The surface we were looking at belonged to a WYL domain-containing protein from Aliidiomarina haloalkalitolerans. The binder, an antibody Fv, covered a patch of loops and short stretches of strand, where charged and polar side chains lay among aromatic and aliphatic ones.

Here was the target: MTGDVSVFAISTKTKPLRAMSFPYHSTEAWLGFGCTSDSEWIFLGFSSTPNLNRTELLDGFNRIKTRARFNESVVDVVLTQRWGSSFLHFSEPKRITPRIIQSNTFLIELNWHRQDNVHFEINLTGSAAAIEQARTQCGSIAK

And here was the starting design: VH: EVQLVQSGAEVKKPGSSVKVSCKASGYDVTYSLIHWVRQAPGQGLEWIGYINMKYGNTKYAQKFQGRVTLTSDKSTSTAYMELSSLRSEDTAVYYCARAENNGYIMDVWGQGTTVTVSS VL: DIQMTQSPSSLSASVGDRVTITCRASEHIEKQLSWYQQKPGKVPKLLIYNANILEEGVPSRFSGSGSGTDFTLTISSLQPEDVATYYCQHGYNGRYTFGQGTRLEIK

A model of the two together, with the target as the first chain:
Amino acid sequence: MTGDVSVFAISTKTKPLRAMSFPYHSTEAWLGFGCTSDSEWIFLGFSSTPNLNRTELLDGFNRIKTRARFNESVVDVVLTQRWGSSFLHFSEPKRITPRIIQSNTFLIELNWHRQDNVHFEINLTGSAAAIEQARTQCGSIAK
Amino acid sequence: EVQLVQSGAEVKKPGSSVKVSCKASGYDVTYSLIHWVRQAPGQGLEWIGYINMKYGNTKYAQKFQGRVTLTSDKSTSTAYMELSSLRSEDTAVYYCARAENNGYIMDVWGQGTTVTVSS
Amino acid sequence: DIQMTQSPSSLSASVGDRVTITCRASEHIEKQLSWYQQKPGKVPKLLIYNANILEEGVPSRFSGSGSGTDFTLTISSLQPEDVATYYCQHGYNGRYTFGQGTRLEIK
């Protein structure tokens, strides 16, 4: 028995375009795709827990509405963060995944506690191949 | 400047109720929870509950379930705590505290309201 | 509910000493832990959130560490103004509990 397996495709880590001040000065971000045999998700990972302003407080998690840019196309996105988590999950992975596959660059705007708006630009080159490889592995998981 | 200003001290008889107010200023209250915490003389901090200032929903500590009611008035940026069926052991300082980021981080506290329950 | 147990309940230390206060959660709470300082006759003040992040305006001699169930507040060089009771608090999974407090005094 191999147990339940999640497969991931993740980007390289990046620093914000404008350096943040203490205590967030070393923060890096990356974009990830995860799957199992019957689910897929898209997330942003951070080396320091995001502490974001003007989020919608739900019981146990935040909903973050912000702007992202895929290549030159700016879209509104909704992410969720379980309180204290270093991950933000896209609420609509089926809508977002095709954009990641078709894009070479991704930019996200986050209003960070005491840092104003910060931007992370993430390299998506190779995302189509990496996600396809992950999907193939997840499709071969016995259920 | 973010501030929470509470109503004044109360002296109450056993069996009665008390209602404490907490007026917030200096920020958009719809991005916050207001927590209520009490401290009996010589004792530690005890969490009572919170109200979500956007939606008005509440969560209470089990010990206070059925005796506490948290309400709010968004138009005046004010939260209220009402505690009923008072007993002498409810004598305490009652604080409100705001949480804006991640819901549990209480970064701004009110000055406290002393409630004394005596016969 | 998740119980939060602080150690020690009280301590005395000299100015300049390194002081360590611990907090143990009865369940895994990841890093959803805050530390508060309450000086005598004052309201509580946030020191640290997310286990190890200093609130703005808090002196750098304060630090926090830990994850999961075991957490530590450290004062690297005790100052007279640090006389207070210190509380840990979790907000994990929509539940909220304070530790019983640690009273810190100067010898």
């Amino acid at each position: 028995m191999t147990g339940d397996v999640s497969v991931f495709a993740i980007s390289t880590k990046t620093k914000p375009l404008r350096a943040m001040s203490f205590p967030y000065h070393s923060t890096e971000a990356w974009l990830g795709f995860g799957c199992t045999s019957d689910s897929e998700w898209i997330f942003l990972g951070f080396s320091s827990t995001p502490n974001l302003n003007r989020t919608e407080l739900l019981d146990g998690f935040n909903r973050i509405k912000t702007r992202a840019r895929f290549n030159e196309s700016v879209v509104d996105v909704v992410l969720t963060q379980r309180w204290g988590s270093s991950f933000l999950h896209f609420s609509e992975p089926k809508r977002i995944t095709p954009r990641i596959i078709q894009s070479n660059t991704f930019l996200i705007e986050l209003n960070w506690h005491r840092q104003d708006n910060v931007h992370f630009e993430i390299n998506l080159t190779g995302s189509a191949a990496a996600i396809e490889q992950a999907r193939t592995q997840c499709g071969s998981i016995a259920k | 400047e973010v501030q929470l200003v509470q109503s004044g001290a109360e002296v109450k008889k056993p069996g009665s109720s008390v209602k404490v107010s907490c007026k917030a200023s200096g920020y958009d209250v719809t991005y916050s929870l207001i927590h209520w915490v009490r401290q009996a003389p010589g004792q530690g901090l005890e969490w009572i509950g919170y109200i979500n200032m956007k939606y008005g929903n509440t969560k209470y500590a089990q010990k206070f379930q059925g005796r506490v009611t948290l309400t709010s008035d968004k138009s005046t940026s004010t939260a209220y705590m009402e505690l009923s069926s008072l007993r002498s052991e409810d004598t305490a300082v009652y604080y409100c505290a705001r949480a804006e980021n991640n819901g549990y981080i209480m970064d701004v506290w009110g000055q406290g309201t002393t409630v004394t329950v005596s016969s | 509910d998740i119980q939060m147990t602080q150690s020690p309940s009280s301590l005395s230390a000299s100015v300049g000493d390194r002081v360590t206060i611990t907090c143990r959660a009865s369940e895994h709470i990841e890093k959803q832990l805050s530390w508060y300082q309450q000086k005598p006759g004052k309201v509580p003040k946030l020191l640290i959130y997310n286990a190890n992040i200093l609130e703005e305006g808090v002196p750098s001699r304060f630090s926090g560490s830990g994850s999961g169930t075991d957490f530590t507040l450290t004062i690297s060089s005790l100052q007279p103004e640090d006389v207070a009771t210190y509380y840990c608090q979790h907000g994990y999974n929509g539940r909220y509990t304070f530790g019983q407090g640690t009273r810190l005094e100067i010898k």

Every structure and outcome came from computer prediction, with nothing measured at the bench. Binder positions carry H: or L: for the heavy or light chain, numbered sequentially rather than by an antibody scheme, and target residues have no prefix. Each variant was made from, and judged against, the best design so far, the incumbent.

We began with Y to R at position H:55 and I to F at position L:53, whose predicted effect on binding was about neutral. In CDR-H2, arginine replaced tyrosine's hydrogen bond to E56 with a salt bridge. In CDR-L2, phenylalanine extended the packing from P23 to Y24 and S48. Those contacts brought no net benefit, and the starting design stayed.

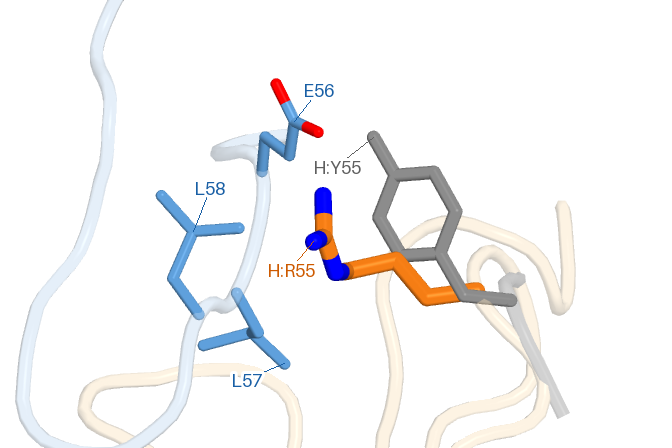
Y to R at position H:55 beside E56, L57 and L58, with the old side chain gray, the new one orange and target residues blue. Dashes in these pictures mark polar contacts in a single prediction; only those that persist from model to model count as bonds in the text.

Next came Y to G at position H:31 and Y to K at position H:104, flagged as probably far looser than the incumbent. H:Y31 in CDR-H1 had rested against R54 and T55, while H:Y104 in CDR-H3 had grazed W83. Removing both rings may have cost needed packing, but the variant could not be placed reliably.

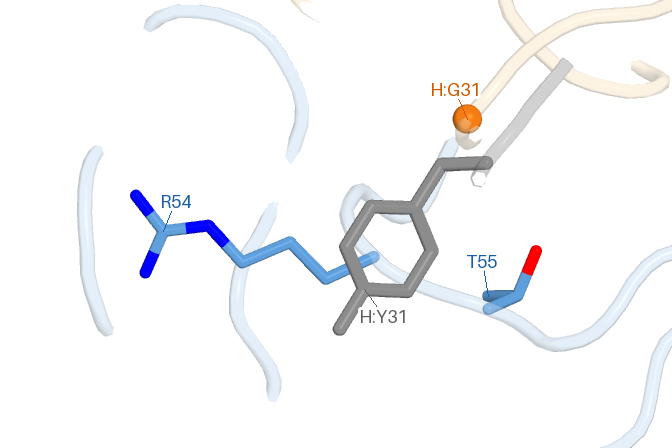
Y to G at position H:31, beside R54 and T55.

When the binder took on N to G at position H:101 and N to Q at position H:102, the computed result was an improvement in binding. H:N101 had contacted N51 and H113; glycine instead made a backbone hydrogen bond to N62. H:Q102 gave up asparagine's contacts with N51, N62 and W83, kept the bond to G84's backbone and reached P50's. Perhaps glycine's flexibility helped seat the longer amide. Both edits were carried forward.

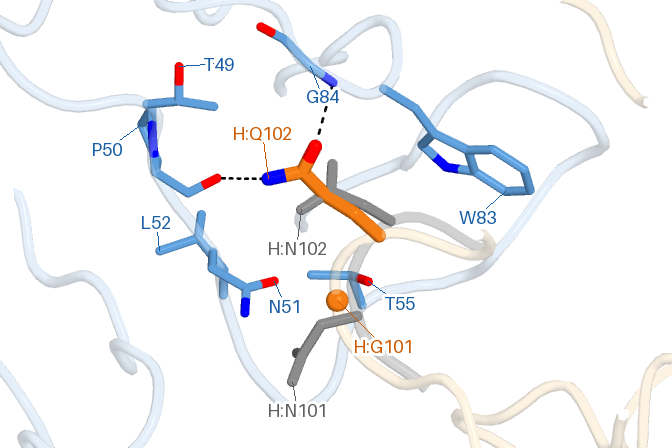
N to G at position H:101 and N to Q at position H:102, near P50, N51, W83 and G84.

With S to G at position H:32, L to H at position H:33 and G to F at position H:101, estimated affinity was far lower than the incumbent's. H:S32 had brushed L57, H:L33 had packed against it, and H:G101 had bonded to N62. No dependable pose emerged, so polarity beside L57 and crowding in CDR-H3 remained only suspects.

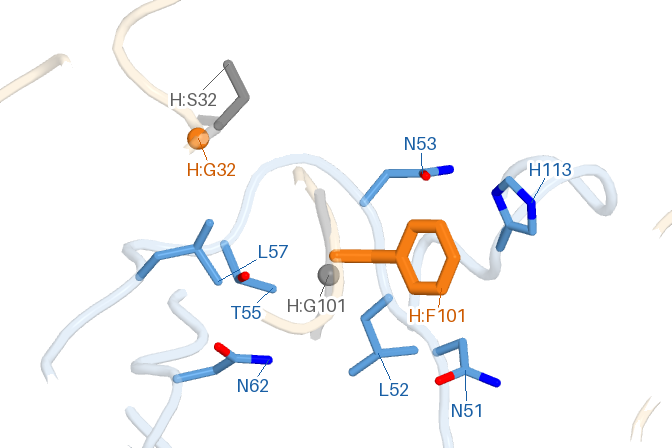
G to F at position H:101 and S to G at position H:32, near N51, L57, N62 and H113.

Grafting Y to L at position H:55 and G to N at position L:94 onto the incumbent improved its modelled grip. Leucine surrendered tyrosine's bond to E56 and only skimmed L57 and L58. In CDR-L3, where glycine had made no lasting contact, asparagine hydrogen-bonded to D59. That amide-carboxylate pairing plausibly outweighed the loss, and both edits stayed.

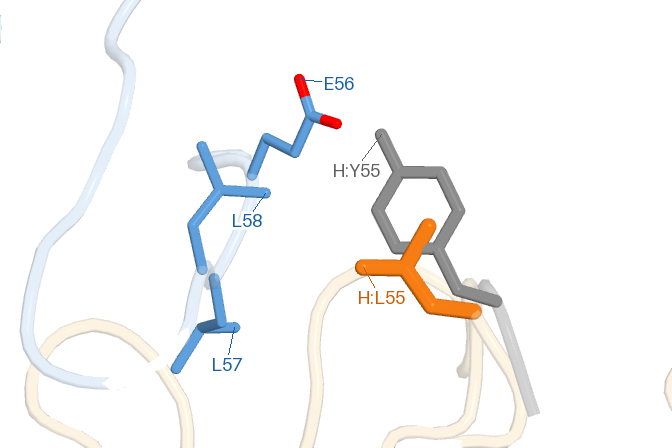
Y to L at position H:55, beside E56, L57 and L58.

The predicted effect of two reversions, Q to N at position H:102 and N to G at position L:94, was detrimental. The shorter amide still reached the backbones of P50 and G84 but lost Q81, and glycine dropped the bond to D59. A salt bridge gained between H:K59 and D59 apparently did not compensate.

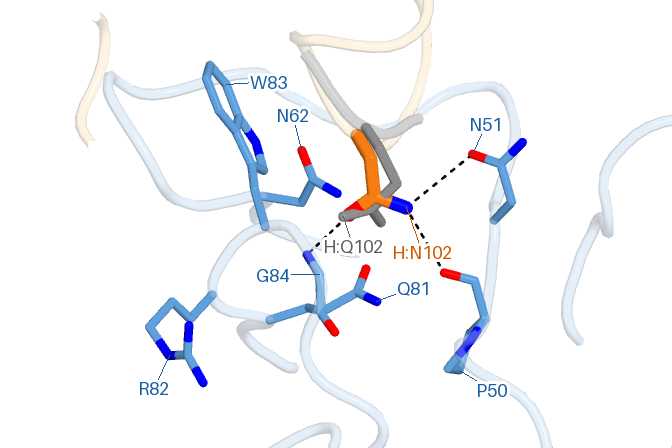
Q to N at position H:102, near P50, N51, Q81 and G84.

Then came Q to L at position H:102 and G to R at position H:103, predicted to be about indistinguishable from the incumbent. Leucine exchanged glutamine's hydrogen bonds for packing against T49 and N51. Arginine lay along L57 and W83, which glycine had only grazed, and bonded to T55 and N62. Gains and losses may have cancelled, and the incumbent remained.

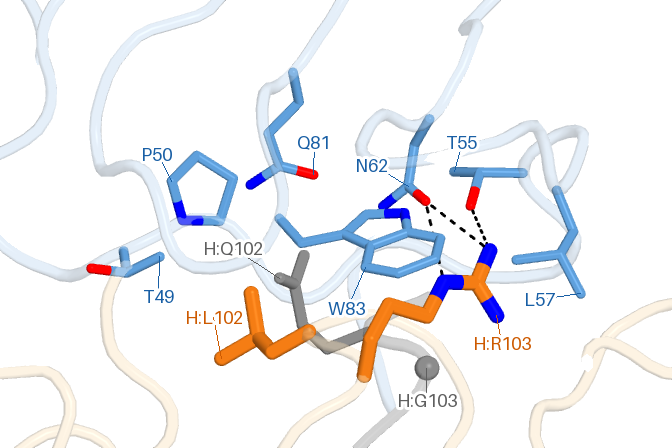
Q to L at position H:102 and G to R at position H:103, near T49, T55, L57, N62 and W83.

Giving the binder L to F at position H:55 and Q to L at position L:32 brought an expected improvement in binding. Phenylalanine settled against L58, which leucine had scarcely reached. In CDR-L1, L:L32 traded a hydrogen bond to W83's backbone for packing on that residue. Both edits matched hydrophobic groups, a likely source of the gain, and both were kept.

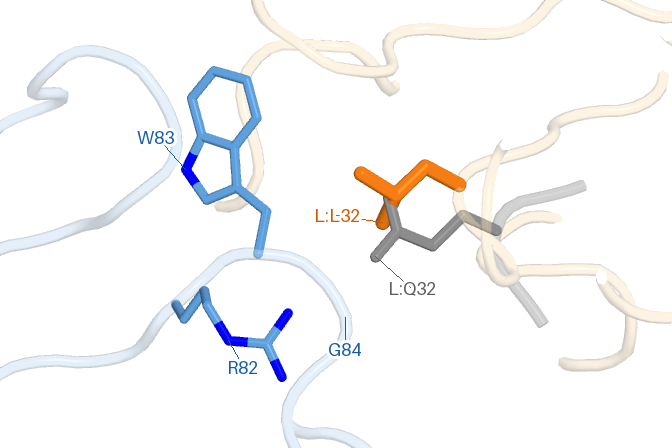
Q to L at position L:32, beside R82, W83 and G84.

For the variant with L to Q at position L:32 and N to G at position L:94, affinity was estimated to be far lower. Glutamine regained its backbone bond and still lay against W83, while glycine nearly lost touch with D59. Elsewhere, H:D107 let go of H113 and R114. Both variants removing L:N94 had now suffered, suggesting it mattered, though neither isolated it.

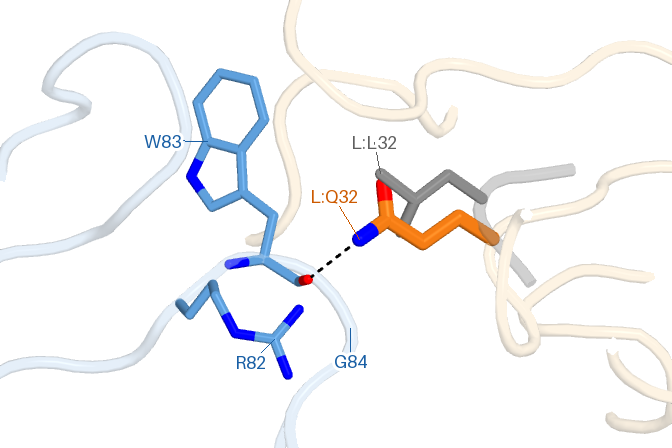
L to Q at position L:32, beside R82, W83 and G84.

Adding D to S at position H:28 and G to A at position H:103 greatly loosened the predicted grip. Neither residue at H:28 held the target, and alanine turned glycine's glancing contact with W83 into packing. L:Y49 slipped off H113 and L:N94 stopped packing against D59, but the contacts did not explain so large a drop.

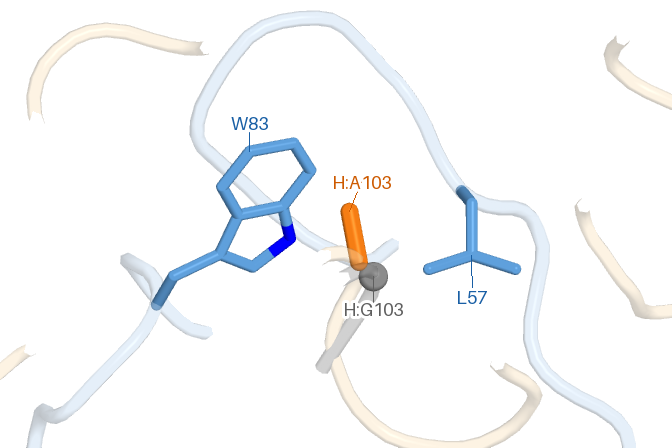
G to A at position H:103, beside L57 and W83.

The computed effect of E to R at position H:100 and I to E at position H:105 was strongly detrimental. H:E100 had lain against N53 and bonded to R54's backbone, while H:I105 had just brushed N51. Arginine might have been repelled near R54, although there was no trustworthy pose to check.

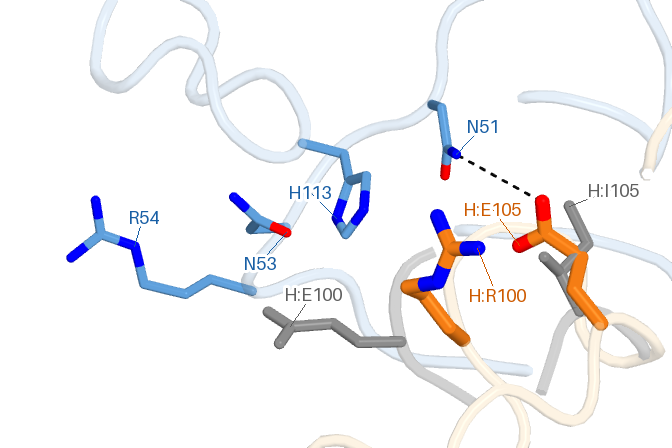
E to R at position H:100 and I to E at position H:105, near N51, N53, R54 and H113.

We then saw G to L at position H:103 and D to V at position H:107, flagged as far looser in the prediction. Glycine had lightly touched L57 and W83, and aspartate had met H113 and formed a salt bridge with R114, which valine could not make. The new pose was uncertain. Since arginine had been tolerated at H:103, bulk alone was a doubtful explanation.

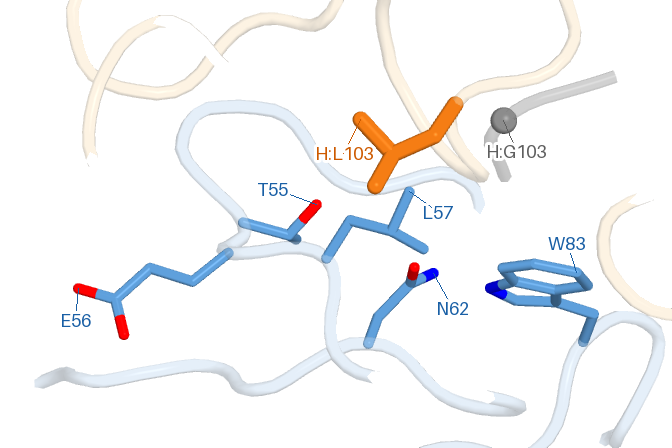
G to L at position H:103, near T55, L57, N62 and W83.

When the binder took on M to P at position H:53, N to S at position H:57 and Y to W at position L:49, the result was a large predicted improvement in binding. Neither CDR-H2 position made steady contact before or after. In the framework, tyrosine had packed against N51 and H113, whereas the broader tryptophan spanned P23, Y24 and H113.

The pose also shifted: H:T30 bonded to R54, and H:Y31 left T55 for N53 and N111. The larger ring may have suited this ring-rich patch, and proline may have stiffened its loop, but the credit could not be divided. All three edits entered the incumbent.

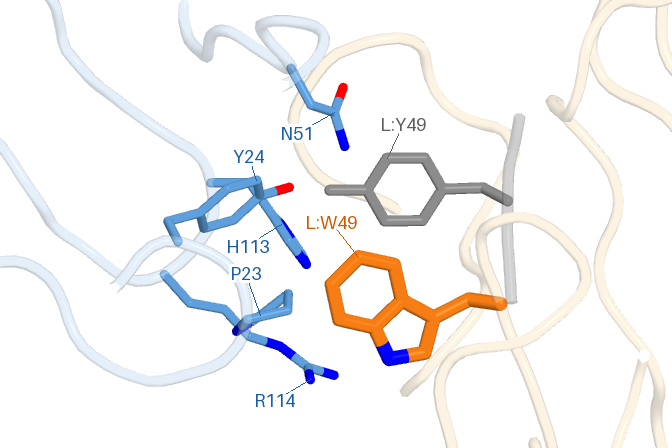
Y to W at position L:49, near P23, Y24, N51 and H113.

With N to T at position H:52, I to D at position L:53 and Y to K at position L:96, estimated affinity was far below the incumbent's. Threonine lost asparagine's bond to T55's backbone, aspartate lost isoleucine's nonpolar contact with P23, and lysine, like tyrosine, only grazed W83. The pose moved again, undoing the new contacts of H:T30 and H:Y31, which may have compounded the damage.

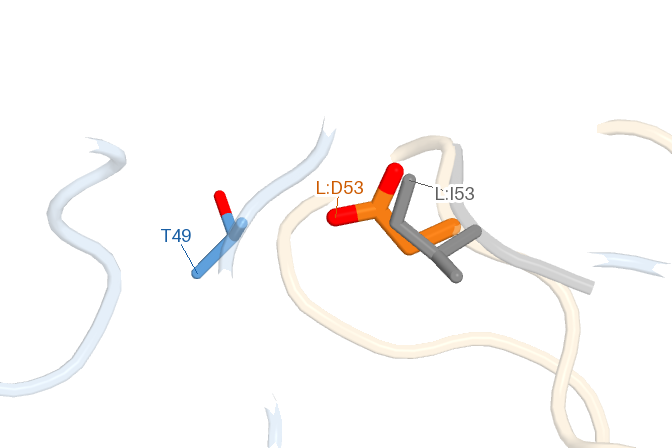
I to D at position L:53 near T49, with the old binder laid onto the new pose.

The best design overall was therefore the variant that introduced H:P53, H:S57 and L:W49, while retaining H:F55, H:G101, H:Q102, L:L32 and L:N94.

Its sequence was: VH: EVQLVQSGAEVKKPGSSVKVSCKASGYDVTYSLIHWVRQAPGQGLEWIGYINPKFGSTKYAQKFQGRVTLTSDKSTSTAYMELSSLRSEDTAVYYCARAEGQGYIMDVWGQGTTVTVSS VL: DIQMTQSPSSLSASVGDRVTITCRASEHIEKLLSWYQQKPGKVPKLLIWNANILEEGVPSRFSGSGSGTDFTLTISSLQPEDVATYYCQHGYNNRYTFGQGTRLEIK

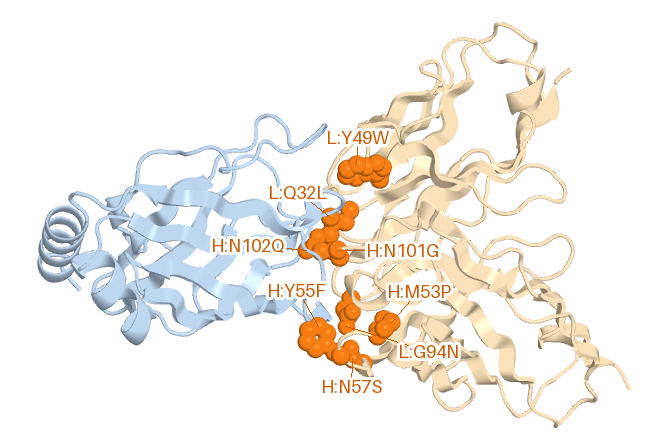
The whole final complex, with the target pale blue, the binder pale orange and side chains differing from the start as orange spheres.

So what did this target want? Bearing in mind that edits always came in groups, the predictions favored hydrophobic cover: a broad aromatic at L:49 over P23, Y24 and H113, leucines at L:32 on W83 and H:33 on L57, and rings at H:31 and H:55 around R54. They also favored glycine at H:101, with amides at H:102 for Q81 and L:94 for D59. In the final model, acidic H:D107 and L:E55 paired with R114, while basic H:K59 and L:R95 paired with D59.

The predictions argued against combinations that stripped the ring from H:31, put bulk at H:101, removed the acids at H:100 or H:107, placed a charge at L:53, or returned L:94 to glycine.